Researcher: The target is an N-acetyltransferase from Listeria: MVSIQKLTKDNFHETAKLEVHPHQKTFVAENWYSIIEASFEETYHSLVIYADNMPVGYAMYGMDTDDGEFWLVRFMTGKEHQGKGYGGDALEQIIEIVKNLPEKPARLRLSYEPDNTVAEKFYAKYGFEKTGEIIDGEAVADLWFKR

The starting nanobody, numbered sequentially along its chain, is: EVQLVESGGGLVQPGGSLRLSCAASGFLFIFQNMSWVRQAPGKGLEWIGRINLYGNTFYNPSLKSLVTISRDNSKNTLYLQMNSLRAEDTATYYCARQYGPFQSGSEVGDLNFAYWGQGTTVTVSS

A model of the two together, with the target as the first chain:
């Protein structure tokens, strides 16, 4: 059973140790770096993805203060935990978390390398649609919330 | 307030070298990807390259052999080293900062920046 929890002093160590496959490292920041970044960005929130009682992934969402938009900034599952449906279940739950924030964002935005077809297909399954924008060398996709 | 101030432009002979600087303030420089862009007289903007927050660099393929981007996070400063300069490298050079909390980058250039410097002019002339 997948669940989403906040990052805490009790789970950060195991979460930070999770790594993607080597070929994926060009697409995903190391978790320890993302955790440090969130400590300096007030609007960023670190989340831990659990399968039962075990941390299996990390996510970070946040409001970019430059544009006021909510972004899924980081999203990963550890290499030993991929291919088990954890990512999809986690993404659905994170989408609901952001949708129900007090700020009531109109959409959730994300980006990925233009040639990362795995990410493109994965996010498309959950309703993200490419905008056609390239920003900072990455393709942008949006999920507009129904309300 | 976000500020980007370029310096180091001037007159240089063909074949010469020049190092441009961009002083950044008003944001957490160490967590931002940074880009260099140029505009030759009478022409459109041309993306030169990007350095991400990890220090990895990505370049416009047509300029890759001529330029090197670096950063000094302790000084909040972005650099552009240019070598073997040609008359067609005459332009105003801008540093720029992107929207959004992006974690990577590629050689795919873009000009969709939230913040721009005022530019520094480089003239390559014999």
């Amino acid at each position: 059973m997948v669940s989403i929890q906040k990052l805490t002093k009790d789970n950060f160590h195991e979460t930070a140790k999770l790594e993607v496959h080597p070929h994926q490292k060009t697409f995903v920041a190391e978790n320890w770096y993302s955790i440090i970044e969130a400590s300096f960005e007030e609007t960023y929130h670190s989340l831990v993805i659990y399968a039962d009682n075990m941390p299996v992934g990390y996510a970070m969402y946040g409001m970019d203060t430059d544009d006021g938009e909510f972004w899924l900034v980081r999203f990963m599952t550890g290499k030993e935990h991929q291919g088990k449906g954890y990512g999809g279940d986690a993404l659905e739950q994170i989408i609901e978390i952001v949708k129900n924030l007090p700020e009531k964002p109109a959409r959730l935005r994300l980006s990925y390398e233009p040639d990362n077809t795995v990410a493109e297909k994965f996010y498309a399954k959950y309703g993200f649609e490419k905008t056609g924008e390239i920003i900072d060398g990455e393709a942008v996709a949006d999920l507009w919330f129904k309300r | 307030e976000v500020q980007l101030v370029e310096s180091g432009g001037g007159l240089v002979q063909p074949g010469g070298s020049l190092r441009l600087s961009c002083a950044a303030s008003g944001f957490l420089f160490i967590f931002q990807n940074m880009s260099w862009v140029r505009q030759a007289p009478g022409k459109g903007l041309e993306w030169i390259g990007r350095i991400n927050l990890y220090g990895n660099t990505f370049y416009n393929p047509s300029l890759k052999s001529l330029v090197t981007i670096s950063r000094d996070n302790s000084k909040n400063t972005l650099y552009l080293q240019m070598n073997s300069l040609r008359a067609e490298d005459t332009a105003t050079y801008y540093c720029a900062r992107q929207y959004g909390p992006f974690q990577s980058g590629s050689e795919v250039g873009d000009l969709n920046f939230a913040y721009w410097g005022q530019g520094t002019t480089v003239t390559v002339s014999s």

Modeller: All structures and binding outcomes here are computed predictions, not measurements.

Researcher: What does F31→H/N33→R in the binder's CDR1 do?

Modeller: It is predicted to diminish binding. In the starting design, F31 rests against the target's Y33, E37 and F40, while N33 hydrogen-bonds to target D136. The variant has no reliable pose, and this pair alone cannot show which mutation is responsible.

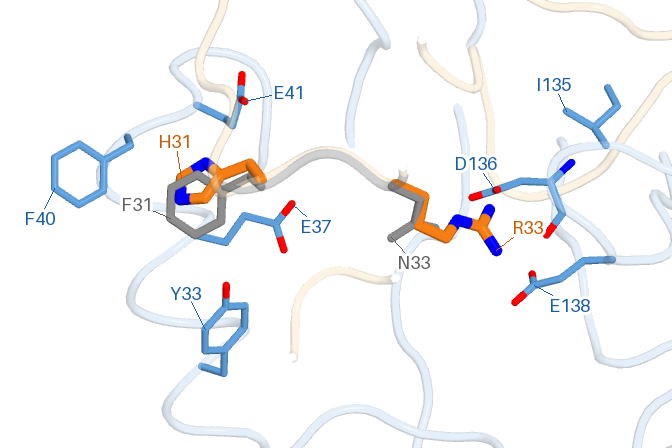
F31→H/N33→R overlaid on the earlier pose near target Y33, F40 and D136, with old side chains gray, new ones orange and target residues blue. These views use one predicted model apiece and draw its polar contacts as dashes; only those that persist from model to model count as bonds in the text.

Researcher: And N33→R alone?

Modeller: That is inferior to the start by the score. Arginine might seem a natural partner for target D136, but it is much longer than the asparagine that bonds there. It may simply not fit, though its placement is too uncertain to tell.

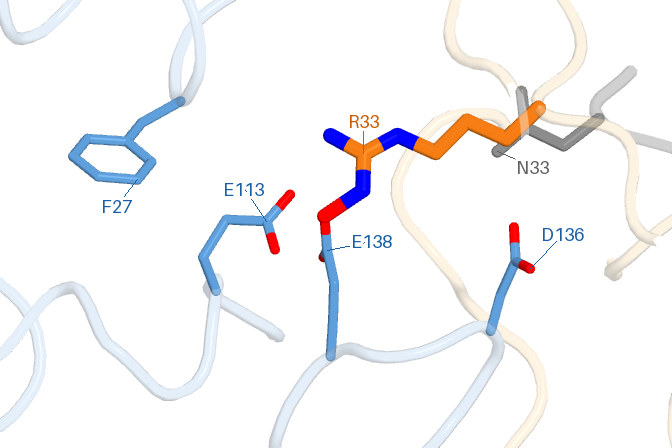
N33→R with target F27, E113, D136 and E138.

Researcher: How does R97→H in CDR3 fare?

Modeller: The calculation disfavors it. Binder R97 forms a salt bridge with target D66. The new contacts are uncertain, but histidine is shorter and mostly uncharged at neutral pH, so it probably cannot maintain that bridge.

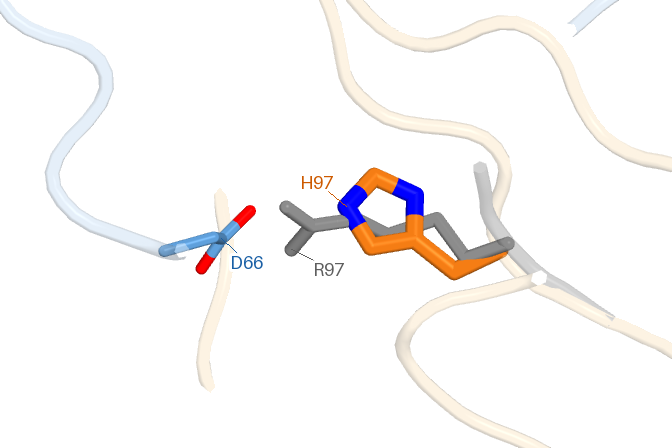
R97→H overlaid on the earlier pose beside target D66.

Researcher: What about P101→L/D110→Y in the same loop?

Modeller: This variant is predicted to bind more weakly than the start. P101 lies against target strand residues W71 and V73, and its backbone bonds to R74. Binder D110 touches target I134 and I135 and hydrogen-bonds to the backbone of D136 and G137. Losing either proline's rigidity or aspartate's bonds could matter, but no dependable pose emerges.

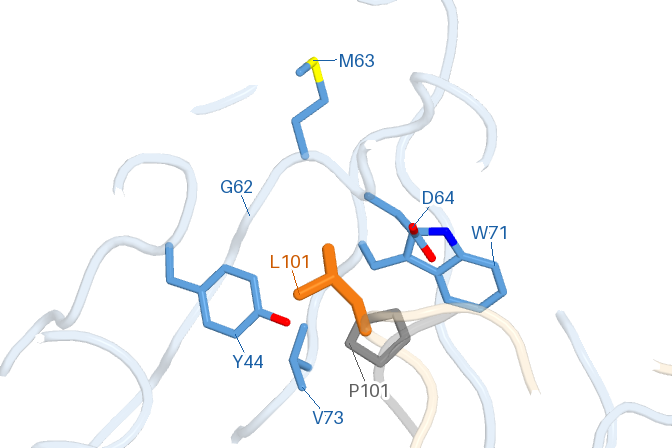
P101→L with target Y44, W71 and V73.

Researcher: Suppose the binder has P101→I/G105→P.

Modeller: By the score, it is inferior to the start. Besides replacing the proline beside target W71 and V73, it restricts a glycine whose backbone bonds to target E113. Either change could reshape CDR3, although the variant cannot be placed well enough to check.

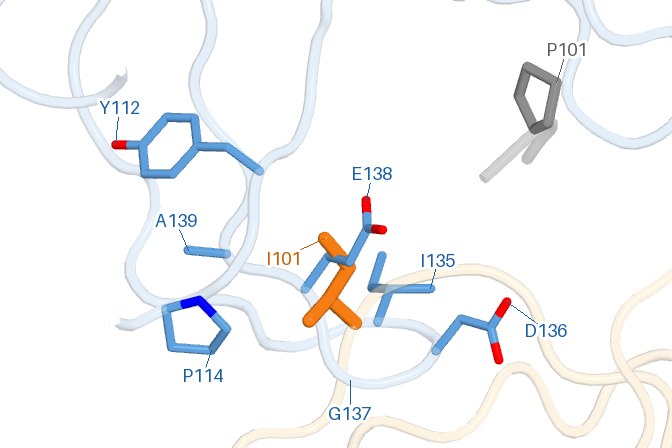
P101→I overlaid on the earlier pose, with target P114, I135 and D136.

Researcher: What happens with Y54→V/Y99→F?

Modeller: The pair is disfavored by the calculation. Y54 in CDR2 covers target A29 and Y33, whereas Y99 in CDR3 only grazes target D64. Valine removes an aromatic surface and phenylalanine removes a hydroxyl. Their effects cannot be separated, and the new pose is uncertain.

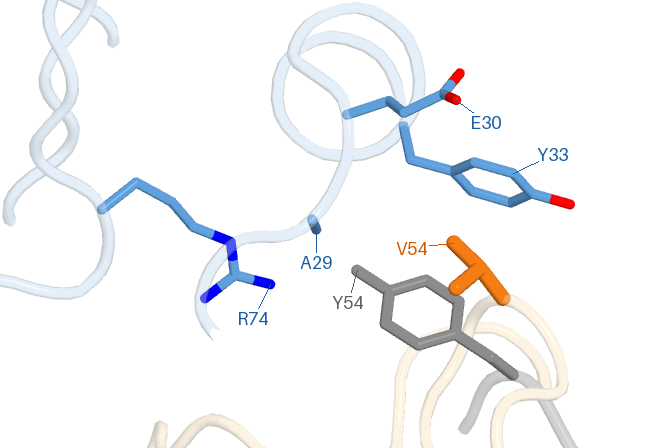
Y54→V with target A29, E30, Y33 and R74.

Researcher: And Q103→N/D110→Y in CDR3?

Modeller: Weaker binding is predicted. Q103 hydrogen-bonds to the target backbone at F27 and A29 and touches V28 and R74. Asparagine may fall short of those partners, while tyrosine may crowd the target loop around D136. Without a trustworthy pose, both remain guesses.

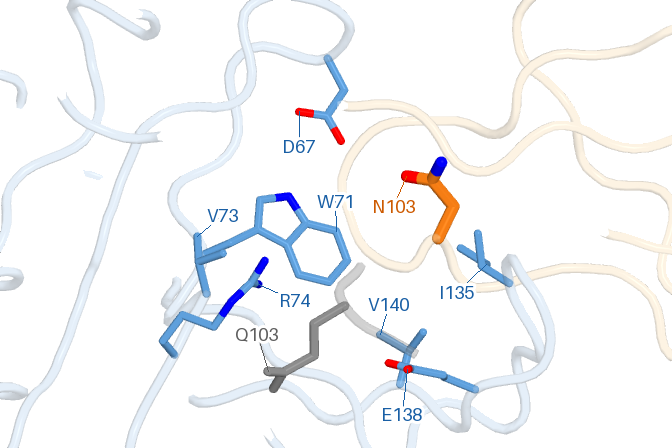
Q103→N overlaid on the earlier pose, with target W71, V73 and R74.

Researcher: What does D110→N do by itself?

Modeller: It is inferior to the start by the score. Asparagine keeps the size but loses the charge. I infer that a carboxylate better accepts hydrogen bonds from the target backbone at D136 and G137, though the asparagine's own contacts are unresolved.

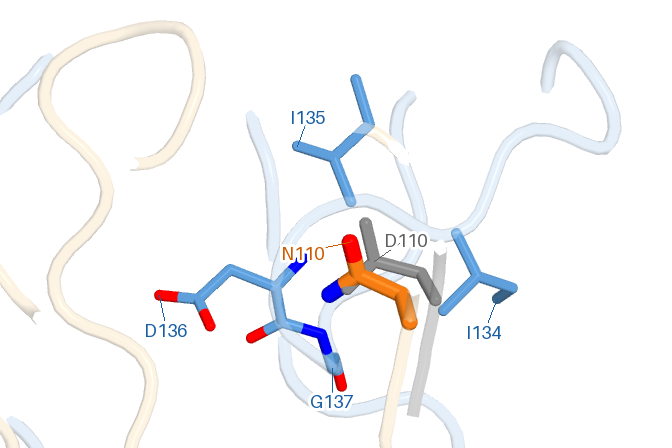
D110→N with target I134, I135, D136 and G137.

Researcher: How about F31→H alone?

Modeller: That mutation is predicted to diminish binding. No pose is well supported, but the smaller, more polar histidine probably covers the target's helical patch of Y33, E37 and F40 less well than phenylalanine. Each half of the first variant is therefore unfavorable on its own.

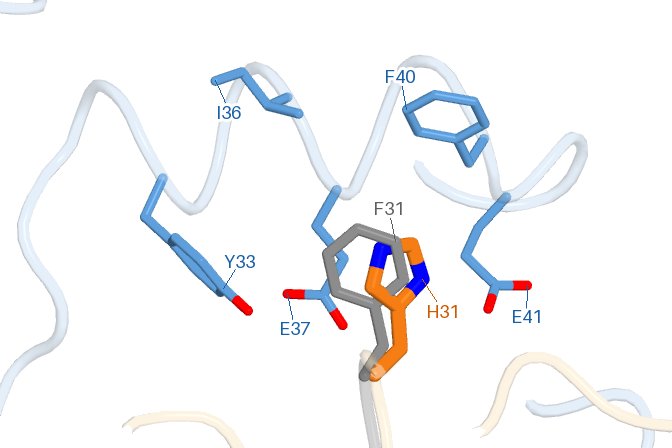
F31→H overlaid on the earlier pose near target Y33, E37 and F40.

Researcher: What comes of L53→I in CDR2?

Modeller: The calculation disfavors it, so the start remains the best design so far. L53 leans on target Y33. Isoleucine is similarly hydrophobic but branches closer to the backbone, which may crowd this spot. The variant's geometry is too uncertain to confirm that.

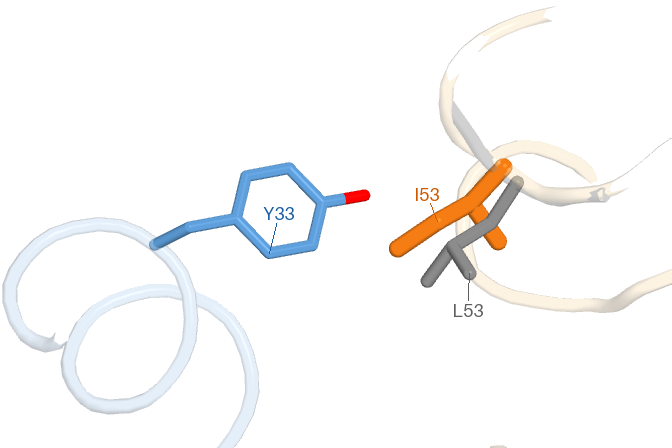
L53→I beside target Y33.

Researcher: And Q32→R in CDR1?

Modeller: This variant is predicted to bind far more tightly and becomes the best design so far. Q32 has no consistent target contact, whereas R32 forms salt bridges with target D64 and D66. A long, positive side chain appears well suited to reaching this acidic patch.

Elsewhere, binder L28 meets target E41, Y99 meets target D67, and the L53 backbone bonds to target Y33. Hydrogen bonds from CDR3 to target F27, E113 and G137 are lost, apparently an affordable trade.

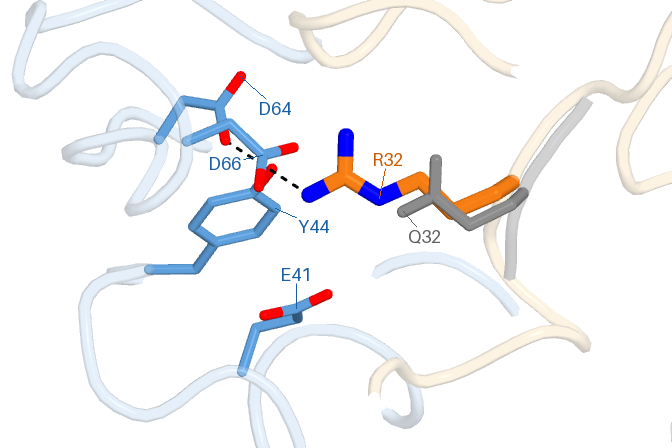
Q32→R with target E41, Y44, D64 and D66.

Researcher: With R32 carried forward, what does Y99→H do?

Modeller: It is about level by the score, so tyrosine stays. Y99 contacts target D66 and D67; histidine keeps the former contact and hydrogen-bonds to the latter. Binder S104 also loses touch with target D136, and these changes may roughly cancel.

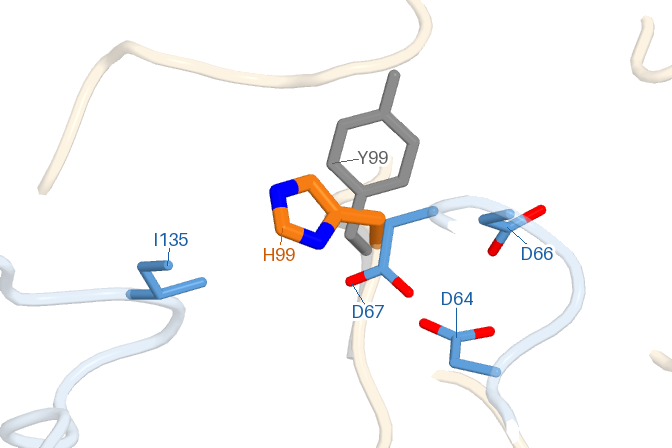
Y99→H with target D64, D66, D67 and I135.

Researcher: What about G100→R next door?

Modeller: It is disfavored relative to the best design so far. Glycine's backbone bond to target D64 gives way to an arginine contact with target W71. Although the binder gains contacts at target P114 and G137, it loses the R32 bridge to D64, the L28 contact with E41 and the L53 bond to Y33. The added bulk seems to shift the interface.

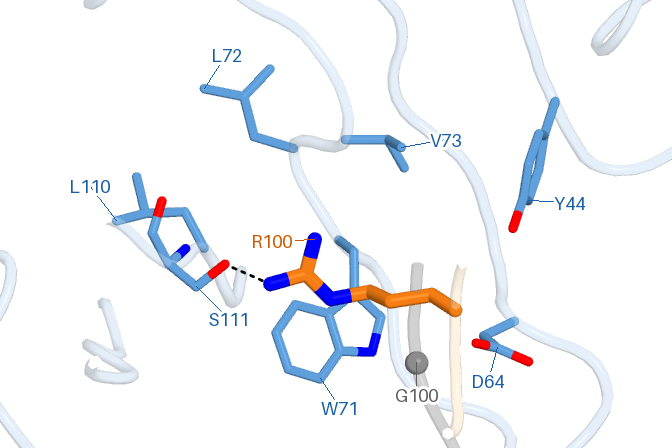
G100→R with target Y44, D64 and W71.

Researcher: How does Q98→G in CDR3 fare?

Modeller: It is superior by the score and is kept alongside R32. Glutamine sits against target I135 and D136, while glycine only brushes D66 and D136. Binder P101 trades target W71 for Y44 and gains a backbone bond to R74, and binder D110 regains its bond to G137. The L53 bond to target Y33 and the F102 contact with target E138 disappear. Glycine may let the loop settle more comfortably, though the contacts alone do not establish why.

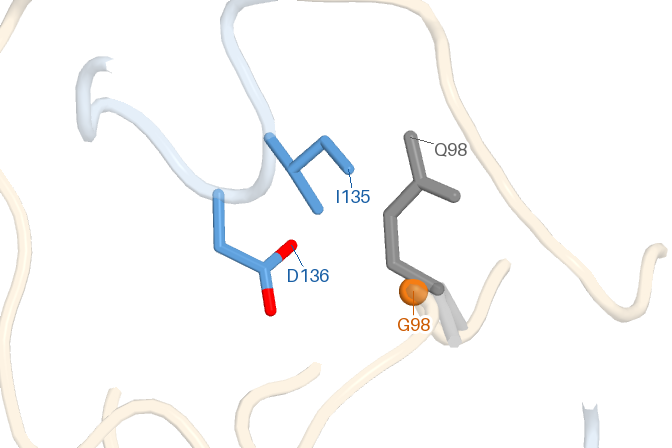
Q98→G with target I135 and D136.

Researcher: On that background, what about P101→I/Q103→G?

Modeller: The pair is predicted to bind far more weakly. P101 touches target Y44 and V73 and bonds to R74, while Q103 bonds to the target's A29 backbone and touches R74. No reliable pose remains. Both mutations could loosen CDR3, and neither can be singled out.

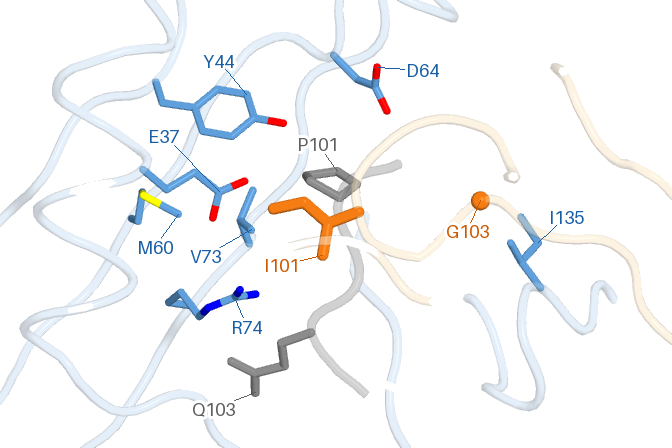
P101→I/Q103→G with target Y44, V73 and R74.

Researcher: And N33→H/N112→I, in CDR1 and CDR3?

Modeller: The calculation strongly disfavors it. N33 hydrogen-bonds to target D136, and N112 to the backbone of target I134. Their replacements merely rest against D136 and I135, respectively. Binder P101 and F102 gain contacts too, which suggests that extra packing cannot replace the polar bonds here, though either mutation could dominate.

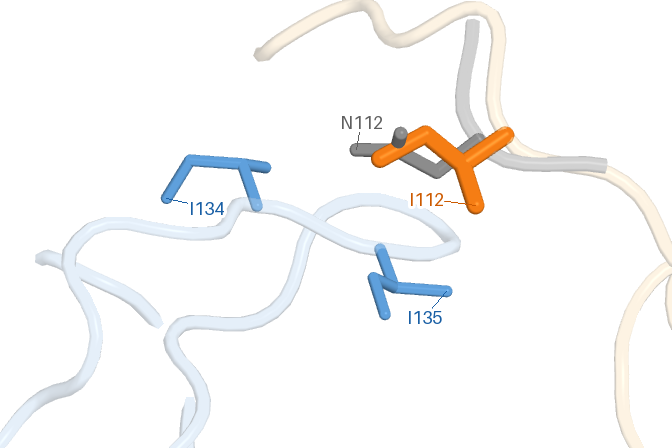
N112→I with target I134 and I135.

Researcher: What does L28→N/Y99→R do?

Modeller: Together they are predicted to boost binding, and both are carried forward. In CDR1, leucine's contact with target F40 and E41 becomes an asparagine hydrogen bond to E41, a plausible match for a carboxylate. Binder position 99 moves from target D67 to I135, bringing positive charge toward an acidic loop.

Binder F31 also gains target E41 and N112 gains I135, while I30 and P101 lose backbone bonds to target Y33 and R74. The credit belongs to the pair.

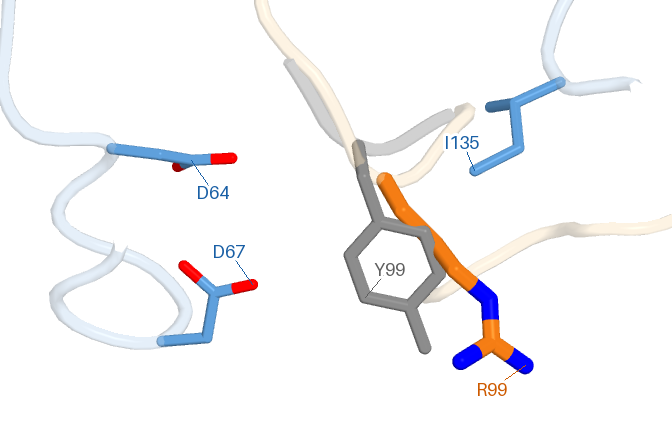
Y99→R with target D64, D67 and I135.

Researcher: How about L53→G in CDR2?

Modeller: The calculation favors it over the best design so far, and it is kept. Leucine's side-chain contact with target Y33 becomes a backbone hydrogen bond. Binder R99 gains a salt bridge to target E133, and the R99 and G100 backbones bond to target D136, while some CDR3 contacts with V73, R74 and I135 fall away. Considering the isoleucine result too, room near the backbone may matter more here than hydrophobic surface.

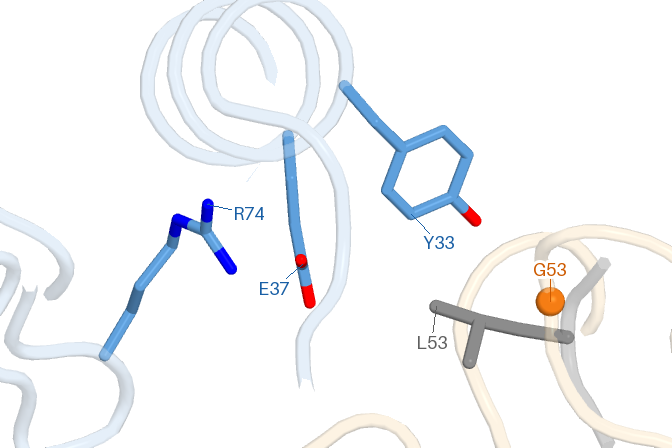
L53→G with target Y33, E37 and R74.

Researcher: Which design ranks highest overall?

Modeller: The one carrying L28→N/Q32→R/L53→G/Q98→G/Y99→R. It has a confidently modelled interface and is predicted to bind far more tightly than the start.

Its sequence is: EVQLVESGGGLVQPGGSLRLSCAASGFNFIFRNMSWVRQAPGKGLEWIGRINGYGNTFYNPSLKSLVTISRDNSKNTLYLQMNSLRAEDTATYYCARGRGPFQSGSEVGDLNFAYWGQGTTVTVSS

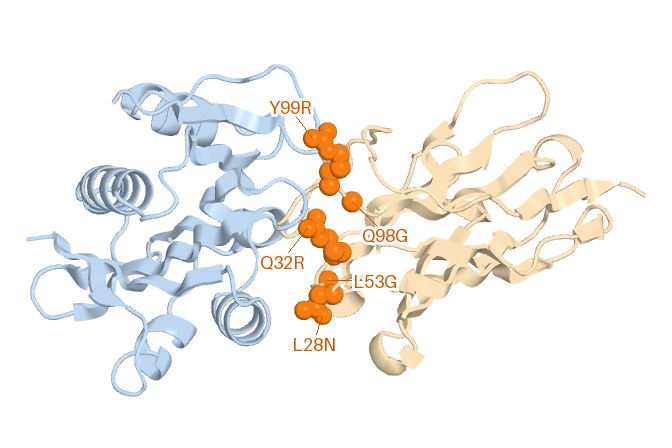
The whole final complex, with the target pale blue, the binder pale orange and side chains that differ from the start as orange spheres.

Researcher: What does this target want from a binder?

Modeller: The predictions favor well-placed positive charge. R32, the largest single gain, reaches target D64 and D66, with R97 also bridging to D66 and R99 to E133. They favor aromatic cover as well, with F31 over the target's Y33, E37 and F40. In the final model, Y54 also covers target A29 and Y33, and F102 lies against target W71 and I135.

Short polar side chains suit the target loop from I134 to G137, where binder N33, D110 and N112 form hydrogen bonds. Aspartate is preferred to asparagine at 110, even though the final model puts it near the like charge of target D136. Binder N28 adds a bond to target E41, and glycine is favored at 53, 98 and 100, probably for room and backbone freedom.

The predictions argue against arginine at binder positions 33 and 100, despite the nearby acids, against histidine at 31 or 97, and against isoleucine at 53. They also favor keeping Y54, P101, Q103, G105 and N112, although that evidence comes only from paired mutations.